# Reading a binder interface on a DinB-like domain-containing protein

Target, DinB-like domain-containing protein: MAATDELATLFLEFSRKKLLNQYWPRLRECVAPLTPEQLWWRPNPASNSIGNLLLHLNGNVRQWLVASFNKDEDKRDRPAEFAAKEGAIAAELLAKLSATLDAAAAVLDRLTVAELLAPYEIQGYHVRGLDAVYQVVEHFGLHYGQIAYITKSLTGRDLGFHKELNKSGRAH

Starting binder: MRKDIEIKIYAKNLDEELEKIIEKIFEKAYDLYVEKYGEDKNAKAYIYNHSDGVIAVTIENSKHMFLRIFDPKTMKLKKALDLR

Predicted complex (target, then binder):
């Protein structure tokens, strides 16, 4: 394998690992036990809820990774991601994001060096395929950090909640 | 509860009565899943009991996501979503 091909393989494998094996499982653990009130809670009017951030993550991964590399129509409604205030429960948002991440994984498993080097126009930006993949991983990690922080803030207000958040319904 | 797929339960204050309700709901959801997609021992199931008045079940693999939301008092299906 040429050095360029090896580097692309390593980059794609690590990107996949960060999204699917590190950030996603931890994000699911944070969000899964939340009530609808906690899910849509905002610390102030200028801040987004966890629900907003989940919709935003879904839209970003779909637009930048799934649609762009599959050459699908870009149907993202970004303003709606931040306008949402209620309605969905954690299970619904997690199911949607899980399906999006499975589609993203399928893309990452097949991307080539040529696609990583090629130009794309995404959300009004002119980028290389490599930049789009990097941006998705970075963006996901950023908002995972925000979700984890907000979840801890909610746990701190409910002193009996934190131990249950760290357990599944089964011993392991 | 079924032991041939991986199951994870997200529930606050899980007691014996709630476990029995969850088991019945999971069995209903899994029967619907098998009816639609057939048996799949590699699927993973997630059960959620943190929403007011509902229990949600997801059953997923790399090809599809199956979500069913039930009323635990009536055992009736309230919402279905199939993704991918």
């Amino acid at each position: 394998m040429a050095a360029t091909d090896e580097l692309a393989t390593l980059f794609l494998e690590f990107s996949r690992k960060k999204l699917l094996n590190q950030y996603w499982p931890r994000l699911r653990e944070c969000v899964a036990p939340l009530t609808p009130e906690q899910l849509w809670w905002r610390p102030n009017p200028a801040s987004n809820s966890i629900g907003n951030l989940l919709l935003h993550l879904n839209g970003n991964v779909r637009q930048w990774l799934v649609a762009s590399f599959n050459k699908d129509e870009d149907k993202r409604d970004r303003p709606a991601e931040f306008a949402a205030k209620e309605g969905a429960i954690a299970a619904e948002l997690l199911a949607k994001l899980s399906a999006t991440l499975d589609a993203a994984a399928a893309v990452l498993d097949r991307l080539t060096v040529a696609e990583l080097l090629a130009p794309y126009e995404i959300q009004g930006y002119h980028v290389r395929g490599l930049d789009a993949v990097y941006q998705v991983v970075e963006h996901f990690g950023l908002h995972y950090g925000q979700i984890a922080y907000i979840t801890k803030s909610l746990t701190g207000r409910d002193l009996g909640f934190h131990k249950e958040l760290n357990k599944s319904g089964r011993a392991h | 509860m079924r032991k041939d797929i991986e199951i994870k339960i997200y529930a606050k204050n899980l007691d014996e009565e709630l476990e029995k309700i969850i088991e019945k709901i999971f069995e209903k959801a899994y029967d619907l899943y098998v009816e639609k997609y057939g048996e799949d021992k590699n699927a993973k199931a997630y059960i959620y009991n943190h929403s007011d008045g509902v229990i949600a079940v997801t059953i997923e693999n790399s090809k599809h996501m199956f979500l069913r939301i039930f009323d635990p008092k009536t055992m009736k299906l309230k919402k279905a979503l199939d993704l991918r």

Everything said here about structure or binding comes from a structure prediction model; none of it has been measured in a laboratory.

## 1. What do L14I, E60T, L83V and R84I do together?

The modelled interface deteriorates sharply, and the starting binder remains the best design so far. In it, E60 on strand 3 forms a salt bridge with the target's R28 and a hydrogen bond to S98, while L83 on strand 5 packs against A95, K96 and A99. L14 and R84, both in loops, have no lasting target contact. With the mutations, the model finds no dependable placement for the binder. Threonine carries no charge to pair with R28, which may contribute, but four changes arrive together and none can be singled out.

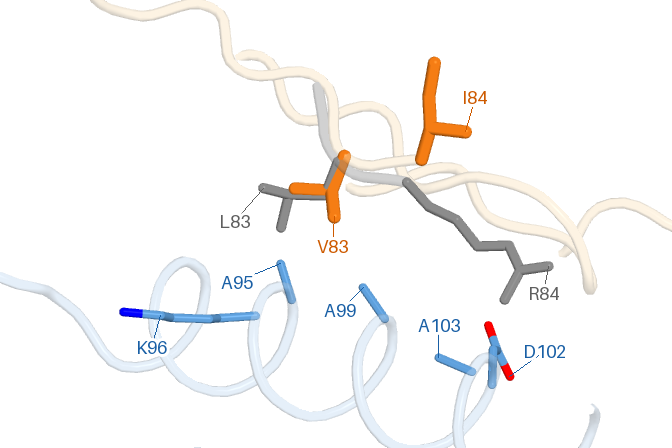
Close-up of L83V and R84I laid onto the earlier design's pose, with the old side chains gray, the new ones orange and the target's A95, K96, A99, D102 and A103 blue. Each close-up shows one of several predicted models, with close polar atoms joined by dashes; the text goes by what most predictions agree on, which may be fewer bonds.

## 2. Can the binder take E19D, E60Q, L67V and K79L?

Predicted binding is far weaker, so the best design so far is unchanged. E60 starts out paired with the target's R28 and bonded to S98. On strands 4 and 5, L67 and K79 both pack against the target's E92, and K79 also forms a salt bridge with it. E19, on helix 1, touches nothing on the target. The variant has no reliable modelled pose. Q60 and L79 are both uncharged, so neither can keep its salt bridge, a plausible but unseparated cause.

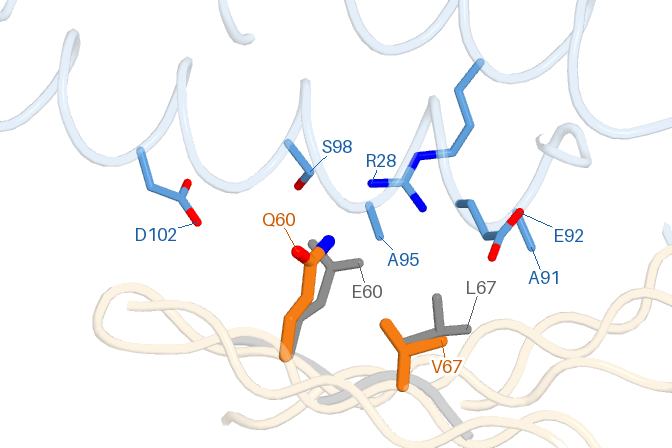
Close-up of E60Q and L67V laid onto the earlier design's pose, with the target's R28, A91, E92, A95, S98 and D102.

## 3. How does the interface respond to H50P and M65Q?

This pair is expected to hurt, and the best design so far stays in place. H50, in a loop, begins with a side-chain hydrogen bond to the backbone of the target's P33 and packs on that residue. P50 only grazes L34 and T35. On strand 4, Q65 keeps M65's packing on A95 and adds hydrogen bonds to A95's backbone and to S98. The binder shifts, and its R84 gains a salt bridge with D102 while Y46 gains a hydrogen bond to R28. The new polar contacts do not rescue the variant; proline's side chain cannot hydrogen-bond, so the lost anchor at position 50 may matter more.

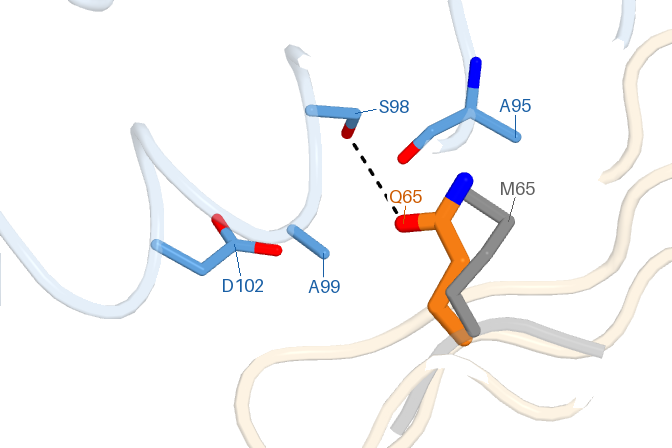
Close-up of M65Q, with the target's A95, S98, A99 and D102.

## 4. What follows from E19R, E23P, S62R and M65F?

The modelled interface deteriorates by a large margin, and the variant is set aside. M65 packs on the target's A95, and S62, in a loop, lies at the edge of contact with D102. E19 and E23 sit on helix 1, away from the target. After the mutations no trustworthy pose remains. Arginine at 62 could in principle attract D102, yet any such benefit does not show. Proline commonly disrupts helices, so E23P may damage the binder itself, though the other three changes remain possible causes.

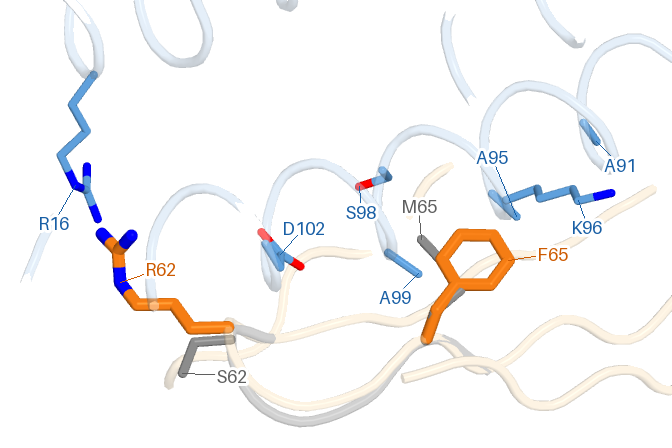
Close-up of M65F and S62R laid onto the earlier design's pose, with the target's R16, A91, A95, K96, S98, A99 and D102.

## 5. Do S51E and R84K change the predicted binding?

They do: the modelled interface improves, and this variant becomes the best design so far. S51, in a loop, grazes the target's P36 and I89 beforehand; E51 has no lasting contact. K84 keeps R84's positive charge and comes only marginally near A99. The clearer differences lie elsewhere on the binder: Y48 gains a hydrogen bond to the target's R28, and H50 gains one to the backbone of A32, while L83 loses its packing on A95. The mutated residues' own contacts do not explain the gain, and the two changes cannot be told apart.

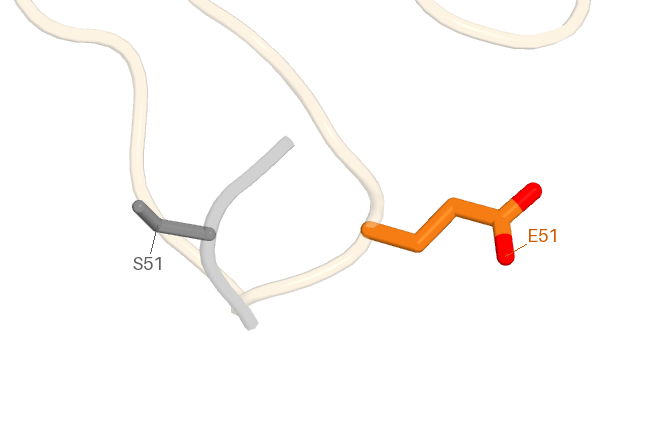
Close-up of S51E with the old binder laid onto the new pose, where no target residue is close enough to be drawn.

## 6. What happens with E27D, H50N, M65L and L81V?

Predicted binding is stronger again, and all four mutations carry forward in the best design so far. N50 keeps H50's side-chain hydrogen bond to the backbone of the target's A32, adds one to the backbone of L34, and packs on both P33 and L34. L65 preserves M65's packing on A95. D27 on helix 1 and V81 on strand 5 have no lasting target contact. There are costs: Y48 loses its hydrogen bond to R28, and K79 no longer packs on E92. Asparagine's small polar side chain seems to suit this stretch of exposed backbone, although the variant does not isolate it.

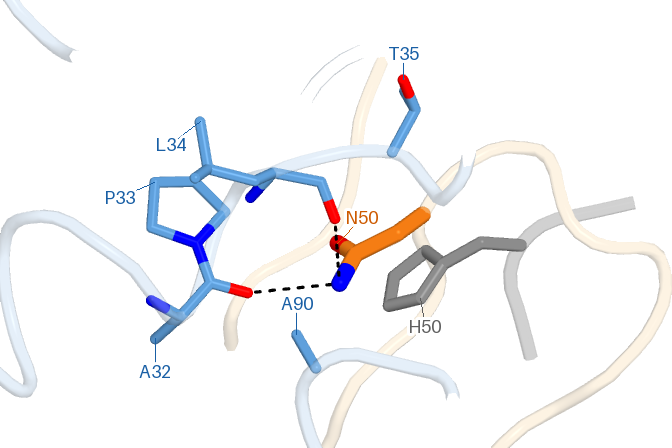
Close-up of H50N, with the target's A32, P33, L34, T35 and A90.

## 7. Can K8D, E60Q, S62K and K79I be accommodated?

The combination is expected to hurt badly, and the best design so far holds. K8 on strand 1 pairs with the target's E29, K79 pairs with E92, and E60 pairs with R28 while bonding to S98. E60 also lies near D102, a like charge, so removing its charge might have offered some relief. Instead, the model loses any settled pose. D8 would place a negative charge where a positive one faces E29, a likely source of repulsion, but the mutations at 60, 62 and 79 may contribute too.

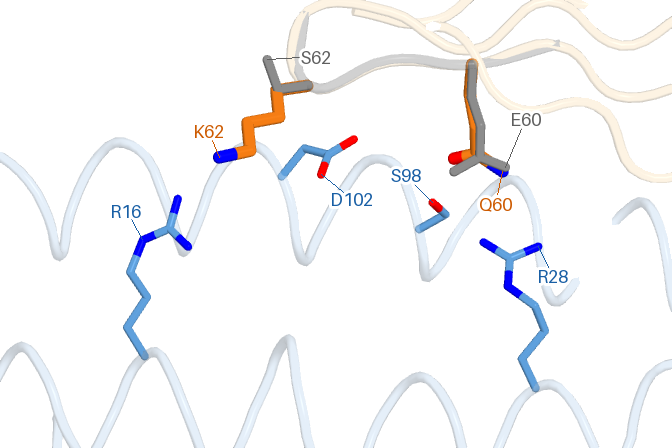
Close-up of E60Q and S62K laid onto the earlier design's pose, with the target's R16, R28, S98 and D102.

## 8. How do K8R, Y10E, K12R and S62D fare?

Predicted binding falls steeply, leaving the best design so far as it was. Y10, on strand 1, hydrogen-bonds to the target's E29 and packs on E29 and A32. K8 forms a salt bridge with E29, K12 lies loosely near G160 and K163, and S62 grazes D102. The variant yields no dependable placement. K8R and K12R preserve positive charge, whereas Y10E swaps an aromatic ring for a negative charge beside E29. That exchange is a reasonable suspect, not an isolated cause.

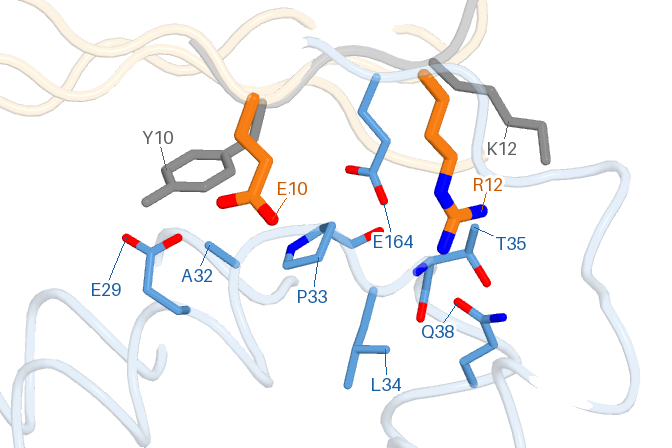
Close-up of Y10E and K12R laid onto the earlier design's pose, with the target's E29, A32, P33, L34, T35, Q38 and E164.

## 9. What is the effect of K12H with F66G?

The modelled interface deteriorates severely, and neither mutation is kept. K12 has only loose contact with the target's G160 and K163, and F66 on strand 4 has no lasting target contact at all. Even so, no reliable pose survives. Glycine removes the whole aromatic side chain of F66, which may weaken the binder's own packing rather than the interface directly. This variant alone cannot separate that from the change at 12.

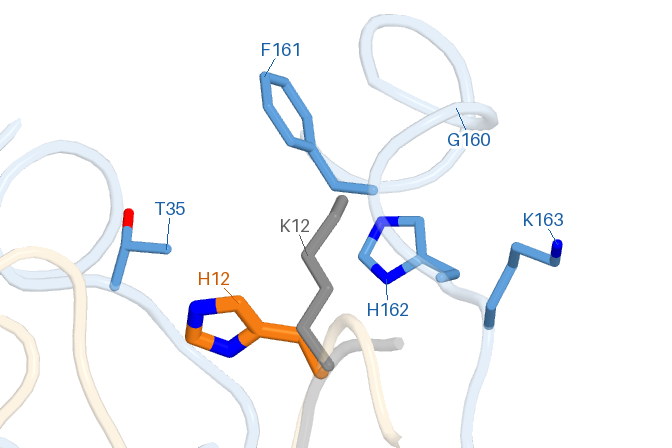
Close-up of K12H laid onto the earlier design's pose, with the target's T35, G160, F161, H162 and K163.

## 10. Does G53K combine well with F66G?

Predicted binding is much weaker, and the best design so far is retained. Neither G53, in a loop, nor F66 touches the target steadily before or after mutation. Here the model does still place the binder, but in a shifted pose where N50 loses its hydrogen bond to the backbone of the target's L34. That single loss hardly accounts for so large a drop. Losing the bulky F66 side chain could again disturb the binder's own structure, but G53K is present as well.

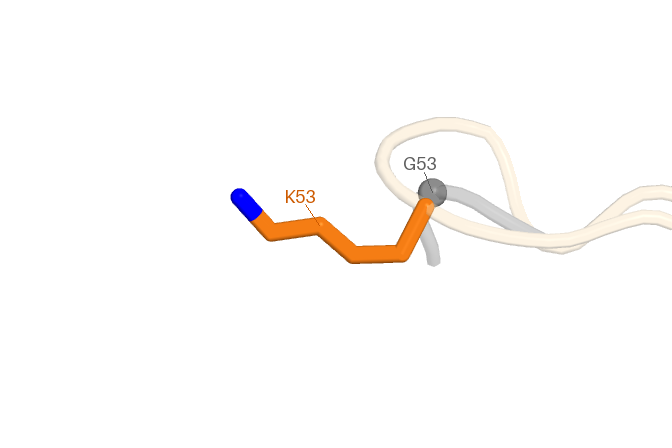
Close-up of G53K with the old binder laid onto the new pose, where no target residue is close enough to be drawn.

## 11. What do N50R and S62A bring?

They are expected to hurt greatly, so the best design so far does not change. N50 holds the backbone of the target's A32 and L34 through side-chain hydrogen bonds and packs on P33 and L34. S62 makes only slight contact with D102. In the variant, confidence in the binding pose is lost. Arginine can also hydrogen-bond, but it is much longer and charged, so it may not fit where asparagine does; S62A remains a second possible contributor.

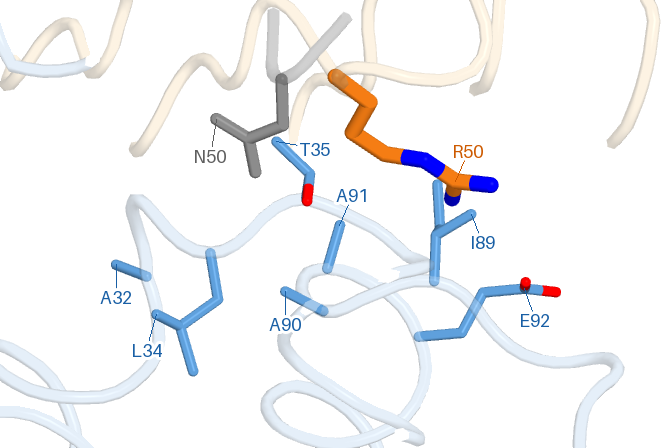
Close-up of N50R laid onto the earlier design's pose, with the target's A32, L34, T35, I89, A90, A91 and E92.

## 12. And what of K12D with N50M?

Predicted binding again drops heavily, and the variant is not carried forward. The same N50 contacts with A32, P33 and L34 are at stake, together with K12's loose approach to the target's G160 and K163. No settled pose remains to show what replaces them. Methionine's side chain is nonpolar and cannot reproduce asparagine's hydrogen bonds to the backbone, a likely handicap. K12D also reverses a charge, so the blame cannot be assigned to one position.

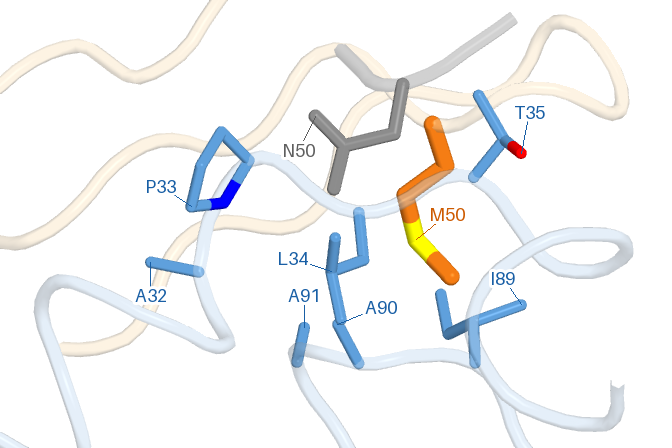
Close-up of N50M laid onto the earlier design's pose, with the target's A32, P33, L34, T35, I89, A90 and A91.

## 13. How does the binder respond to K12H and N49H?

The modelled interface improves, making this variant the best design so far. H12 gains a side-chain hydrogen bond to the backbone of the target's P33, where K12 had only loose contact with G160 and K163. H49, on strand 2, has no lasting target contact, just like N49. The binder's pose shifts as well. The new bond offers a plausible reason for the gain, since histidine is polar and can engage backbone, but N49H is not tested separately.

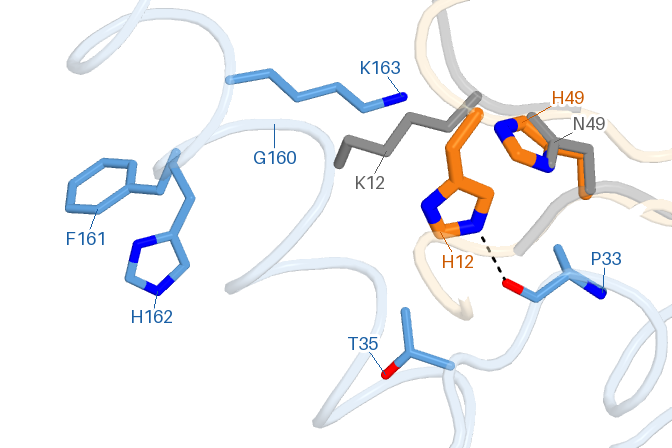
Close-up of K12H and N49H, with the target's P33, T35, G160, F161, H162 and K163.

## 14. Can Y46N and L83R replace what is there?

The modelled interface worsens dramatically, and the best design so far stands. Y46, on strand 2, packs on the target's R28, while L83 packs on A95 and A99. Their replacements leave no dependable pose. R83 puts a charged side chain against small, nonpolar alanines, a poor chemical match, while N46 gives up an aromatic ring beside R28. Either loss could matter, and the pair does not distinguish them.

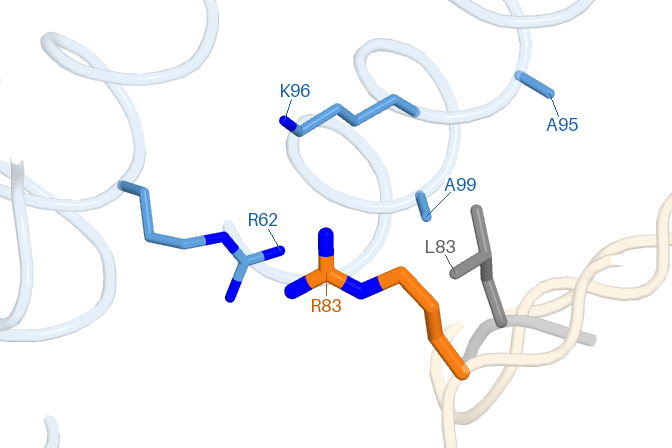
Close-up of L83R, with the target's R62, A95, K96 and A99.

## 15. What results from N13P, D52A, A56P and L65F?

Predicted binding becomes far weaker, so the previous binder is kept. D52, in a loop, packs on the target's P36, and L65 packs on A95. A56, on strand 3, brushes I89 and A91, while N13 has no steady target contact. The variant loses its reliable pose. Proline is often poorly tolerated within a strand, so A56P may disturb the binder's fold, but the larger ring at 65 and the other mutations are equally untested on their own.

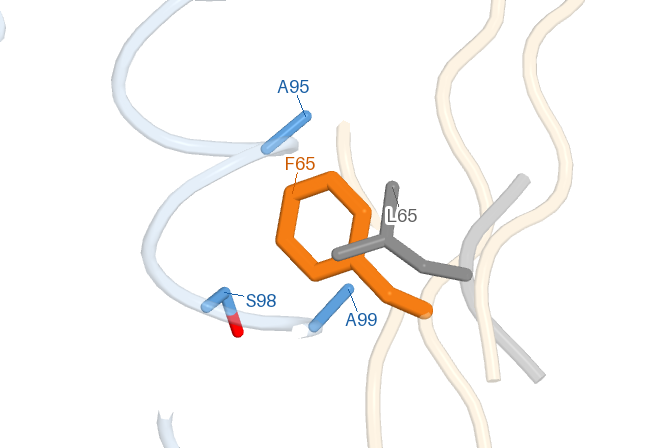
Close-up of L65F, with the target's A95, S98 and A99.

## 16. Are D52S and L67I tolerated?

The pair is expected to hurt substantially, and the best design so far remains. D52 packs on the target's P36, and L67 packs on E92. Neither mutation looks drastic: serine stays polar and isoleucine stays nonpolar. Yet the model can no longer place the binder with confidence. The earlier contacts do not explain why such modest substitutions cost so much, or which one is responsible.

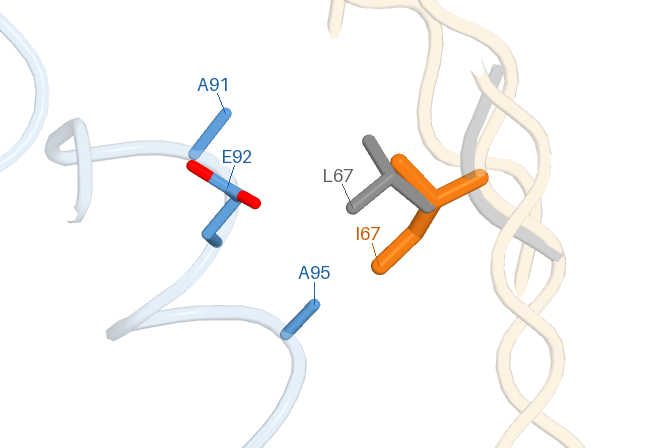
Close-up of L67I laid onto the earlier design's pose, with the target's A91, E92 and A95.

## 17. What do R2S, Y46F, E51D and T58E change?

Predicted binding is weaker, and the variant does not replace the best design so far. F46 still packs on the target's R28, and E58 on strand 3 gains a salt bridge with that same arginine. L67 also gains packing on A91, and K79 on E92. Against this, D51 only skims T35, where E51 packs steadily; aspartate's shorter side chain may reach less well. R2 and S2 both lack lasting target contact. The added contacts evidently do not secure a better prediction.

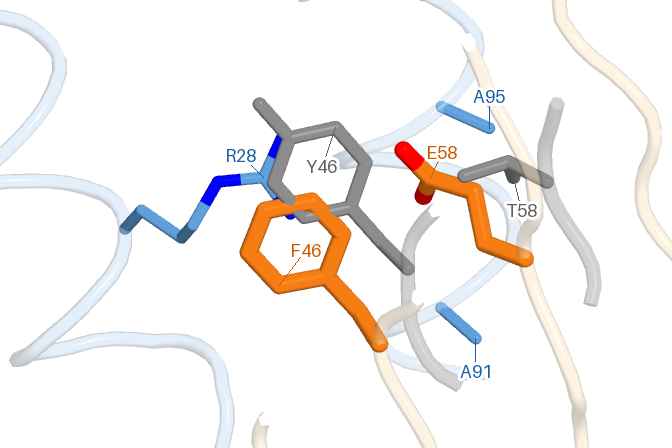
Close-up of T58E and Y46F, with the target's R28, A91 and A95.

## The design that stands at the end

The best overall is the variant that adds K12H and N49H to the earlier S51E, R84K, E27D, H50N, M65L and L81V. Its predicted binding is far stronger than that of the starting binder.

Final binder: MRKDIEIKIYAHNLDEELEKIIEKIFDKAYDLYVEKYGEDKNAKAYIYHNEDGVIAVTIENSKHLFLRIFDPKTMKLKKAVDLK

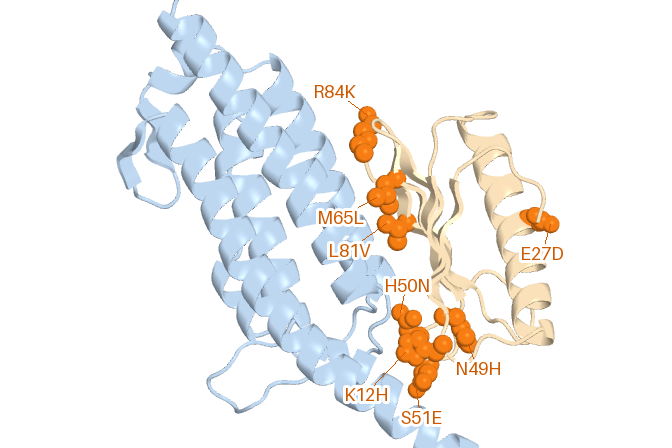
The whole final complex, with the target pale blue, the binder pale orange and the side chains that differ from the start shown as orange spheres.

## What this target wants from a binder

The predictions favor charges that complement the target: positive K8 and K79 facing E29 and E92, and negative E60 facing R28. Variants that remove or reverse these charges all do badly, though always alongside other mutations. An extra salt bridge is no guarantee, as T58E shows.

At position 50, a compact polar side chain that can hydrogen-bond to the backbone of A32 and L34 looks best. Asparagine appears in an improved design, while proline, arginine and methionine appear only in weaker ones. H12 may add a similar hold on P33, but it succeeds only alongside N49H and fails alongside F66G.

Against the target's alanine-rich helix surface, nonpolar side chains of moderate size are favored: L65 on A95, and L83 on A95 and A99. Phenylalanine at 65 and arginine at 83 are best avoided, with the caution that neither is tested alone. Y10 and Y46 supply aromatic packing near E29 and R28; F46 retains that packing, so the ring may matter more than the hydroxyl there.

Finally, residues that never touch the target still deserve care. Both variants with F66G do very badly, which suggests keeping F66, and proline within a helix or strand is a risk. Since most mutations are tested in groups, these are leanings for the next design rather than settled rules.